# Nanobody mutants against acylphosphatase

A phenylalanine on one of the strands of acylphosphatase presents its ring to the nanobody studied here. Around it lie a histidine, two aspartates and an arginine, and a helix rich in charged side chains runs alongside.

Target sequence: MNKRIEAIIHGRVQGVAFRYYTDKQARLLGLCGWVANRPDGTVRVVAEGPEPNLRKFAEWLHQGPPAARVDFVDLNWLDATGEFRDFTIRG

Starting nanobody: EVQLVESGGGLVQPGGSLTLSCAASGSISSFRAMAWYRQAPGKKRELVAGINSAGRTRYMDSVKGRFTISRDNAKNSVYLQMNSLRAEDTAVYYCAAQRRPTTYGPGGFDYWGQGTLVTVSS

Predicted structure:
Amino acid sequence: MNKRIEAIIHGRVQGVAFRYYTDKQARLLGLCGWVANRPDGTVRVVAEGPEPNLRKFAEWLHQGPPAARVDFVDLNWLDATGEFRDFTIRG
Amino acid sequence: EVQLVESGGGLVQPGGSLTLSCAASGSISSFRAMAWYRQAPGKKRELVAGINSAGRTRYMDSVKGRFTISRDNAKNSVYLQMNSLRAEDTAVYYCAAQRRPTTYGPGGFDYWGQGTLVTVSS
């Protein structure tokens, strides 16, 4: 069953290739959605796909790429909307 | 099963201070993170401050420099020192704890207290 997660990633997470690696992880796991830097220094992620793959993705988001230091992830589970066909990097 | 109980809320004048406490019924050393959330009437619950297992802290922008989160593992407690309080800080404050990163709880937090009301008013 497809689910949706919406996450806000806090820490040293901008300027560390976070969006690039998030895109790679999402594509590897067959997920759709997007990732973006936010003006407040956080990274925002929206992803949809099979629940087991989203769980692996959520686990990775708590670690992030090698240069990142993820301090907190504010993550919520929702029903999938089906609105995405691909995974993209926004802002 | 860990239970979280908040205390220290109350009525305070603008510019005043309060210390909120969150007592856990078990060890807090196993949690990945603990946090304070707040919810004002008609608004959605928002993360106020967090502290992770490494002791790193995070604050929402509007409380930076005014609020301090801390923890005492020996007392299984987390605190929120709130200084220079403003009317917009009026809300119910909730203590939350995260054991696992993939939980379905709000914000990814599995354990939540009942909340303590803070009212900032003259």

All structures and binding changes described here come from computer prediction, with no laboratory measurement. Residues are numbered sequentially along each chain, not by an antibody scheme. Each mutant is made from, and compared with, the working design, meaning the best so far.

## CDR3 between helix and strand

What does Y104D do in CDR3? The tyrosine hydrogen-bonds to target E51 and R55 and rests against E51 and W77. The replacement is predicted to be beneficial and enters the working design. D104 only grazes target R55, while binder R58 gains a salt bridge to target D71 and nears the like-charged R69. An acid may suit the neighborhood of R55, though such slight contact hardly explains the gain.

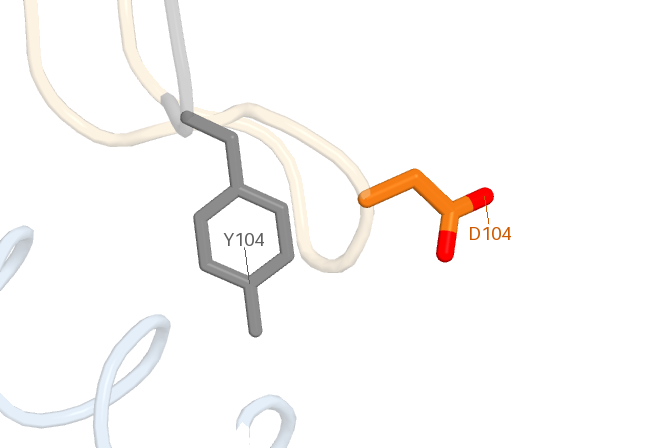
Y104D, with the old binder overlaid on the new pose, the old side chain gray and the new orange; target residues, otherwise blue, are too distant to appear. Each close-up shows one of several predicted models, with close polar atoms joined by dashes; some don't hold up in repeat predictions, and the text doesn't count them.

How does G107S fare further along the loop? The glycine lightly touches target V73 and L75. This mutant scores below the working design, so glycine stays. The serine instead brushes target R55, A58, E59 and W77, suggesting that a side chain here nudges the loop toward the helix.

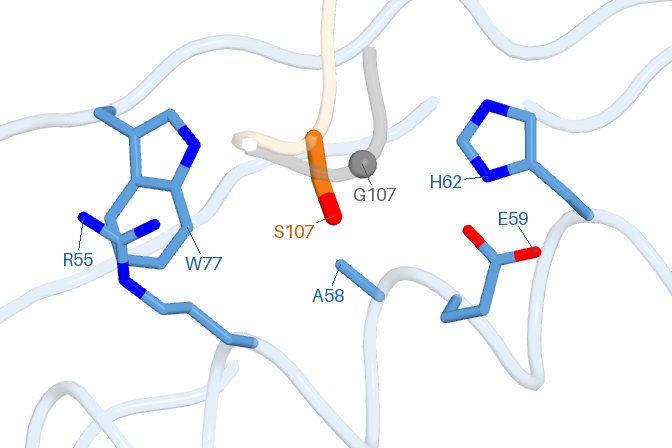
G107S with target R55, A58, E59, H62 and W77.

## CDR2 on the strands

What follows from R58Q? Binder R58 lies against target H10 and F72, hydrogen-bonds to the G11 backbone and pairs with D71, close to the positive R69. The replacement is predicted to diminish binding and is dropped. Glutamine keeps the packing and hydrogen-bonds to H10, which probably fails to repay the lost salt bridge and backbone bond.

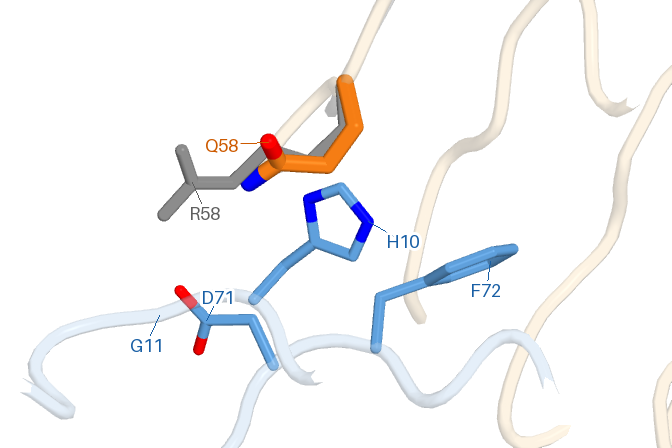
R58Q with target H10, G11, D71 and F72.

## CDR3 and CDR1 near the helix

What happens with G108V? This CDR3 glycine makes only faint contact with target L75. The mutant scores far below the working design and is set aside. It has no reliably modelled pose, so its contacts are unknown. The loop may need a backbone shape or a close approach that branched valine cannot manage.

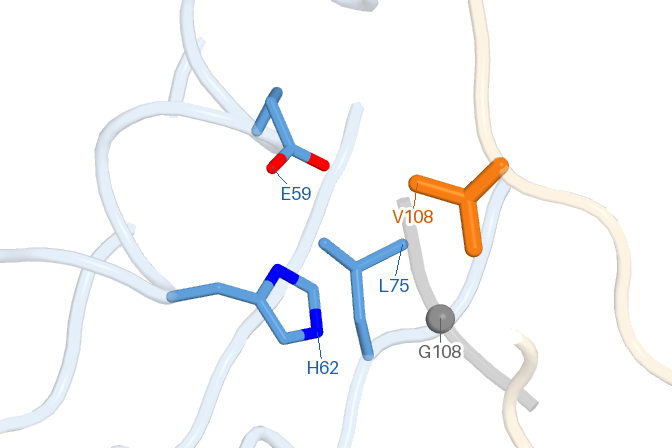
G108V overlaid on the earlier design's pose, with target E59, H62 and L75.

What is the effect of R32Y/P101L? In CDR1, R32 forms a salt bridge with target E59 and leans on H62, while P101 in CDR3 just reaches E59. The pair is predicted to be strongly deleterious, and neither replacement is kept. The binder cannot be placed with confidence. An ill-fitting ring or the loss of proline's rigidity could be responsible, but their effects cannot be separated.

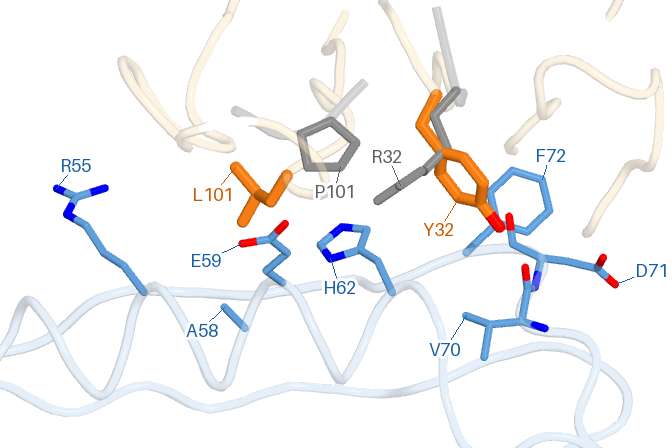
R32Y/P101L with target residues including E59, H62 and F72.

## Around target F72

How does A33Q/R58A compare? Binder A33, in CDR1, touches target F72, as does binder R58, which also has its links to target H10, G11 and D71. This mutant is predicted to boost binding and becomes the working design. Q33 stays against F72 and adds a hydrogen bond to the target's V73 backbone, while the new alanine still meets H10 and F72. The pose shifts, bringing binder A35 and L47 onto F72 as N52 leaves it, and placing binder D61 near the like-charged target D40. The new bond and repacked ring plausibly outweigh the arginine's lost contacts, though neither replacement can be credited alone.

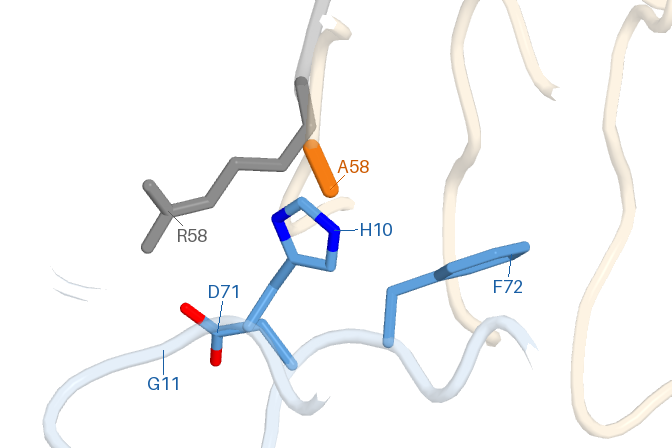
R58A with target H10, G11, D71 and F72.

What comes of G50R/I51D? Both original CDR2 residues only skim target F72. The pair is predicted to be deleterious and is not retained. R50 lies on F72, hydrogen-bonds to target H10 and forms a salt bridge with D74. However, the pose moves: binder Q33 loses its bond to V73, Y37 its bond to D74, and A35 its contact with F72. The new interactions may displace more useful ones, or aspartate may disturb a position that usually faces the nanobody's core.

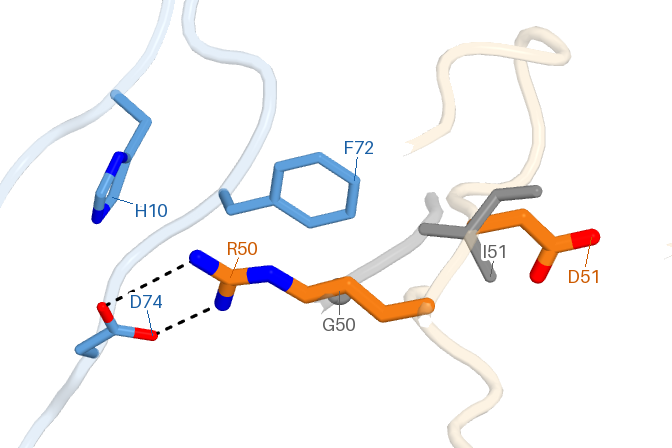
G50R/I51D with target H10, F72 and D74.

Where does A58F rank? The binder's alanine sits against target H10 and F72. The mutant scores below the working design, which keeps alanine. Phenylalanine touches the same residues, so the contacts offer little explanation. In this pose, its bulk may simply be harder to accommodate.

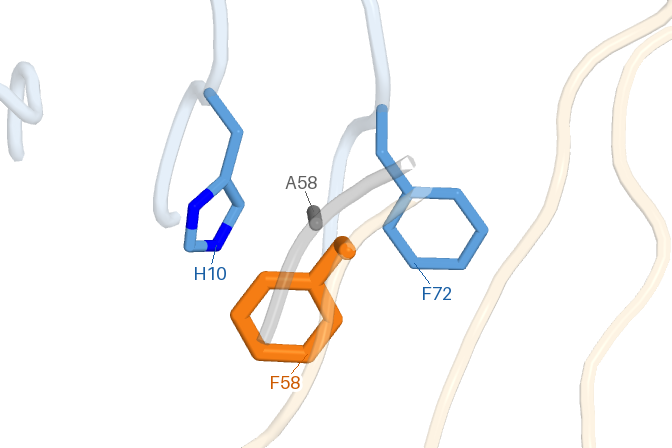
Binder A58F with target H10 and F72.

What about N52D/A58R? Binder N52 hydrogen-bonds to the backbone of target D71, and binder A58 contacts target H10 and F72. Together the replacements are predicted to diminish binding sharply, and both are discarded. No trustworthy pose emerges. Aspartate could be repelled by D71, and arginine may no longer fit with binder Q33 present, but either explanation is conjecture.

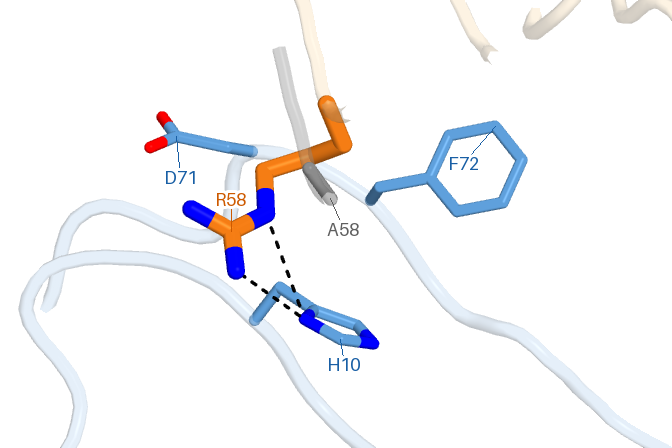
Binder A58R with target H10, D71 and F72.

How does the interface respond to Q33I/T103Y? Binder Q33 touches target F72 and bonds to the V73 backbone; T103, in CDR3, hydrogen-bonds to target R55 and rests on W77. This mutant scores far below the working design and goes no further. Its placement on the target is uncertain. Isoleucine cannot make a side-chain hydrogen bond and tyrosine is much larger than threonine, so either could be at fault.

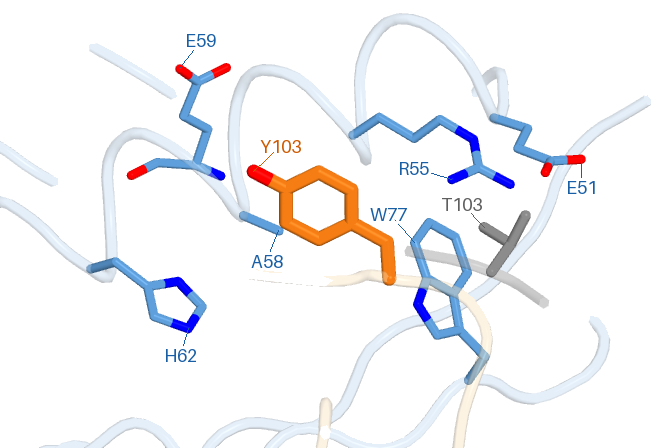
T103Y with target residues including E51, R55 and W77.

What does G50L change? The binder's glycine is at the very edge of contact with target F72. Leucine is predicted to be strongly deleterious, so glycine remains. L50 and binder N52 now press on F72, but binder A35, L47 and F109 all lose their hold on it. As with the mutant carrying R50, a side chain here seems to reach the ring at the expense of existing contacts.

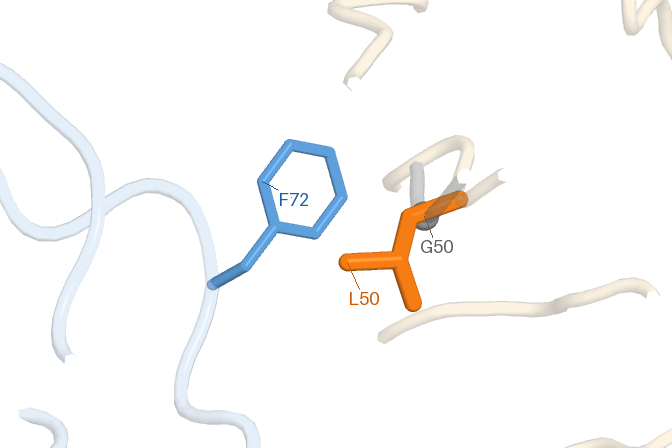
G50L with target F72.

## Along CDR2

What is the result of R56S? Binder R56 lies against target R69 and D71, sharing a charge with the former and forming a salt bridge with the latter. The replacement is predicted to diminish binding and is left out. Serine retains only the packing against D71. The arginine's reach and attraction to D71 apparently outweigh any repulsion from R69.

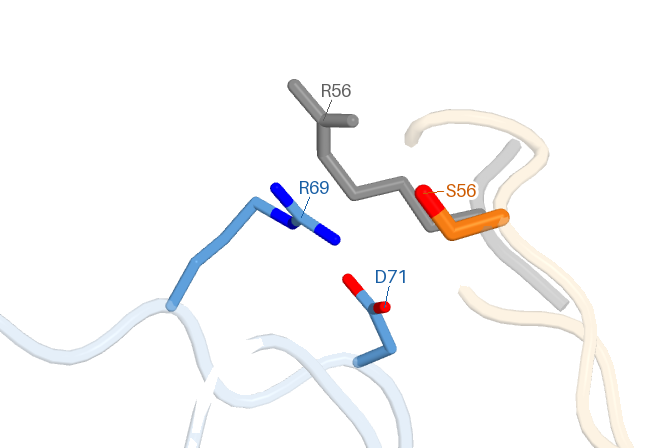
R56S with target R69 and D71.

How does I51L perform? Binder I51 has only marginal contact with target F72. The replacement is predicted to be neutral, and the working design keeps isoleucine. Leucine is equally peripheral, although binder Q33 picks up contact with target H62. Similar hydrophobic side chains probably serve equally well at a position so little involved with the target.

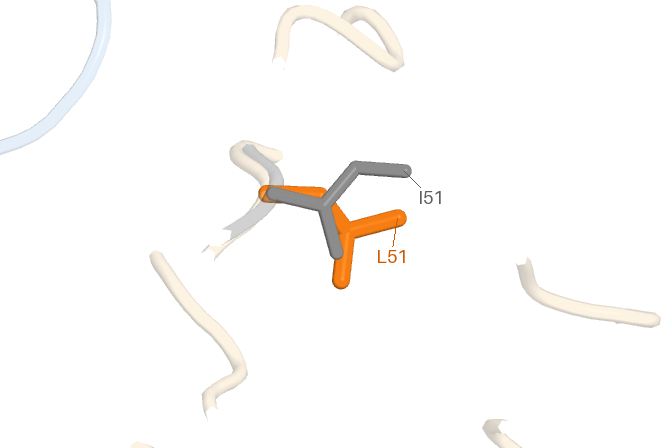
I51L, with no target residue near enough to be drawn.

## Between target H62 and D71

What does R32I do in CDR1? In the current pose, the arginine rests on target H62 without its earlier salt bridge to E59. The mutant scores above the working design and takes its place. Isoleucine also rests on H62, so the contacts alone do not explain the gain. A compact hydrophobic side chain may cover the histidine at less cost than a flexible, unpaired charge.

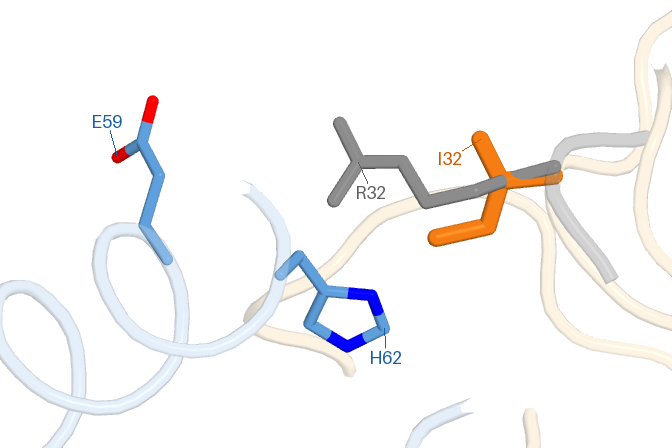
R32I with target E59 and H62.

Where does Q33L/A58L stand? Binder Q33 contacts target H62 and F72 and bonds to the V73 backbone, while binder A58 meets target H10 and F72. The pair is predicted to be highly deleterious and is rejected. There is no dependable pose to inspect. Loss of glutamine's hydrogen bond would fit the Q33I/T103Y result, and crowding would fit A58F, but this mutant cannot distinguish them.

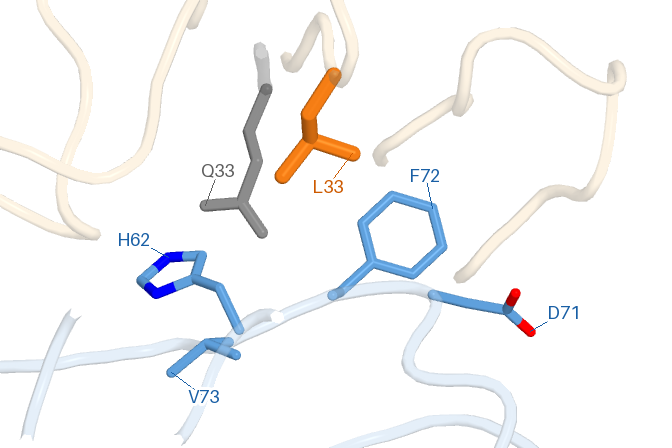
Q33L with target H62, D71, F72 and V73.

What happens with N52S? This CDR2 asparagine hydrogen-bonds to the backbone of target D71. The replacement is predicted to diminish binding greatly, so asparagine stays. Serine scarcely reaches D71 and the bond is gone. The position likely needs a hydrogen-bond donor of sufficient length, which would also fit the result for N52D/A58R.

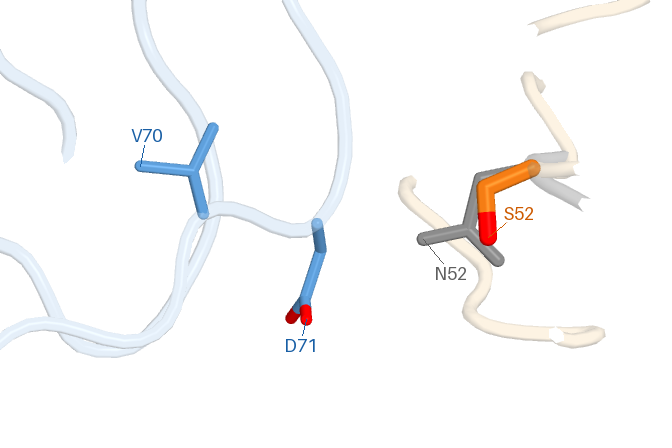
N52S with target V70 and D71.

## The whole interface

The best design of the series carries R32I/A33Q/R58A/Y104D. It scores far above the starting nanobody, and its interface is predicted with moderate confidence.

Final sequence: EVQLVESGGGLVQPGGSLTLSCAASGSISSFIQMAWYRQAPGKKRELVAGINSAGRTAYMDSVKGRFTISRDNAKNSVYLQMNSLRAEDTAVYYCAAQRRPTTDGPGGFDYWGQGTLVTVSS

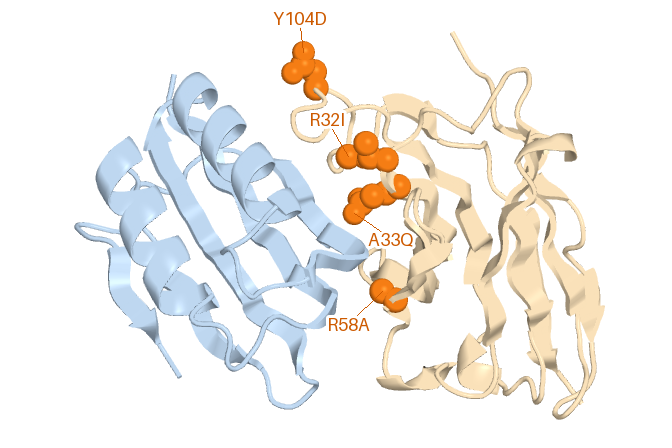
The final complex, with the target pale blue, the binder pale orange and side chains that differ from the start as orange spheres.

The predictions favor a binder that surrounds target F72 while leaving it room. Binder Q33, A35, L47, A58 and F109 share the ring, with glycine preferred at position 50. Alanine at 58 is favored in the company of Q33; shortening the arginine to glutamine on its own scores lower.

They also favor amide side chains that bond to the target's strand backbone, Q33 to V73 and N52 to D71. Framework residues Y37 and R45 add modelled hydrogen bonds to target D74 and N76, though neither is varied here. Around this center, the preferred choices are isoleucine at 32 against target H62, arginine at 56 beside target D71, and aspartate at 104, which in the final model forms a salt bridge with target R55 despite the nearby E51.

The predictions argue against adding side chains at binder G50, G107 or G108, shortening N52 or R56, and placing a bulky hydrophobic residue at 58. Hydrophobic replacements for Q33 and larger residues at P101 or T103 also look unfavorable, although that evidence comes only from paired replacements.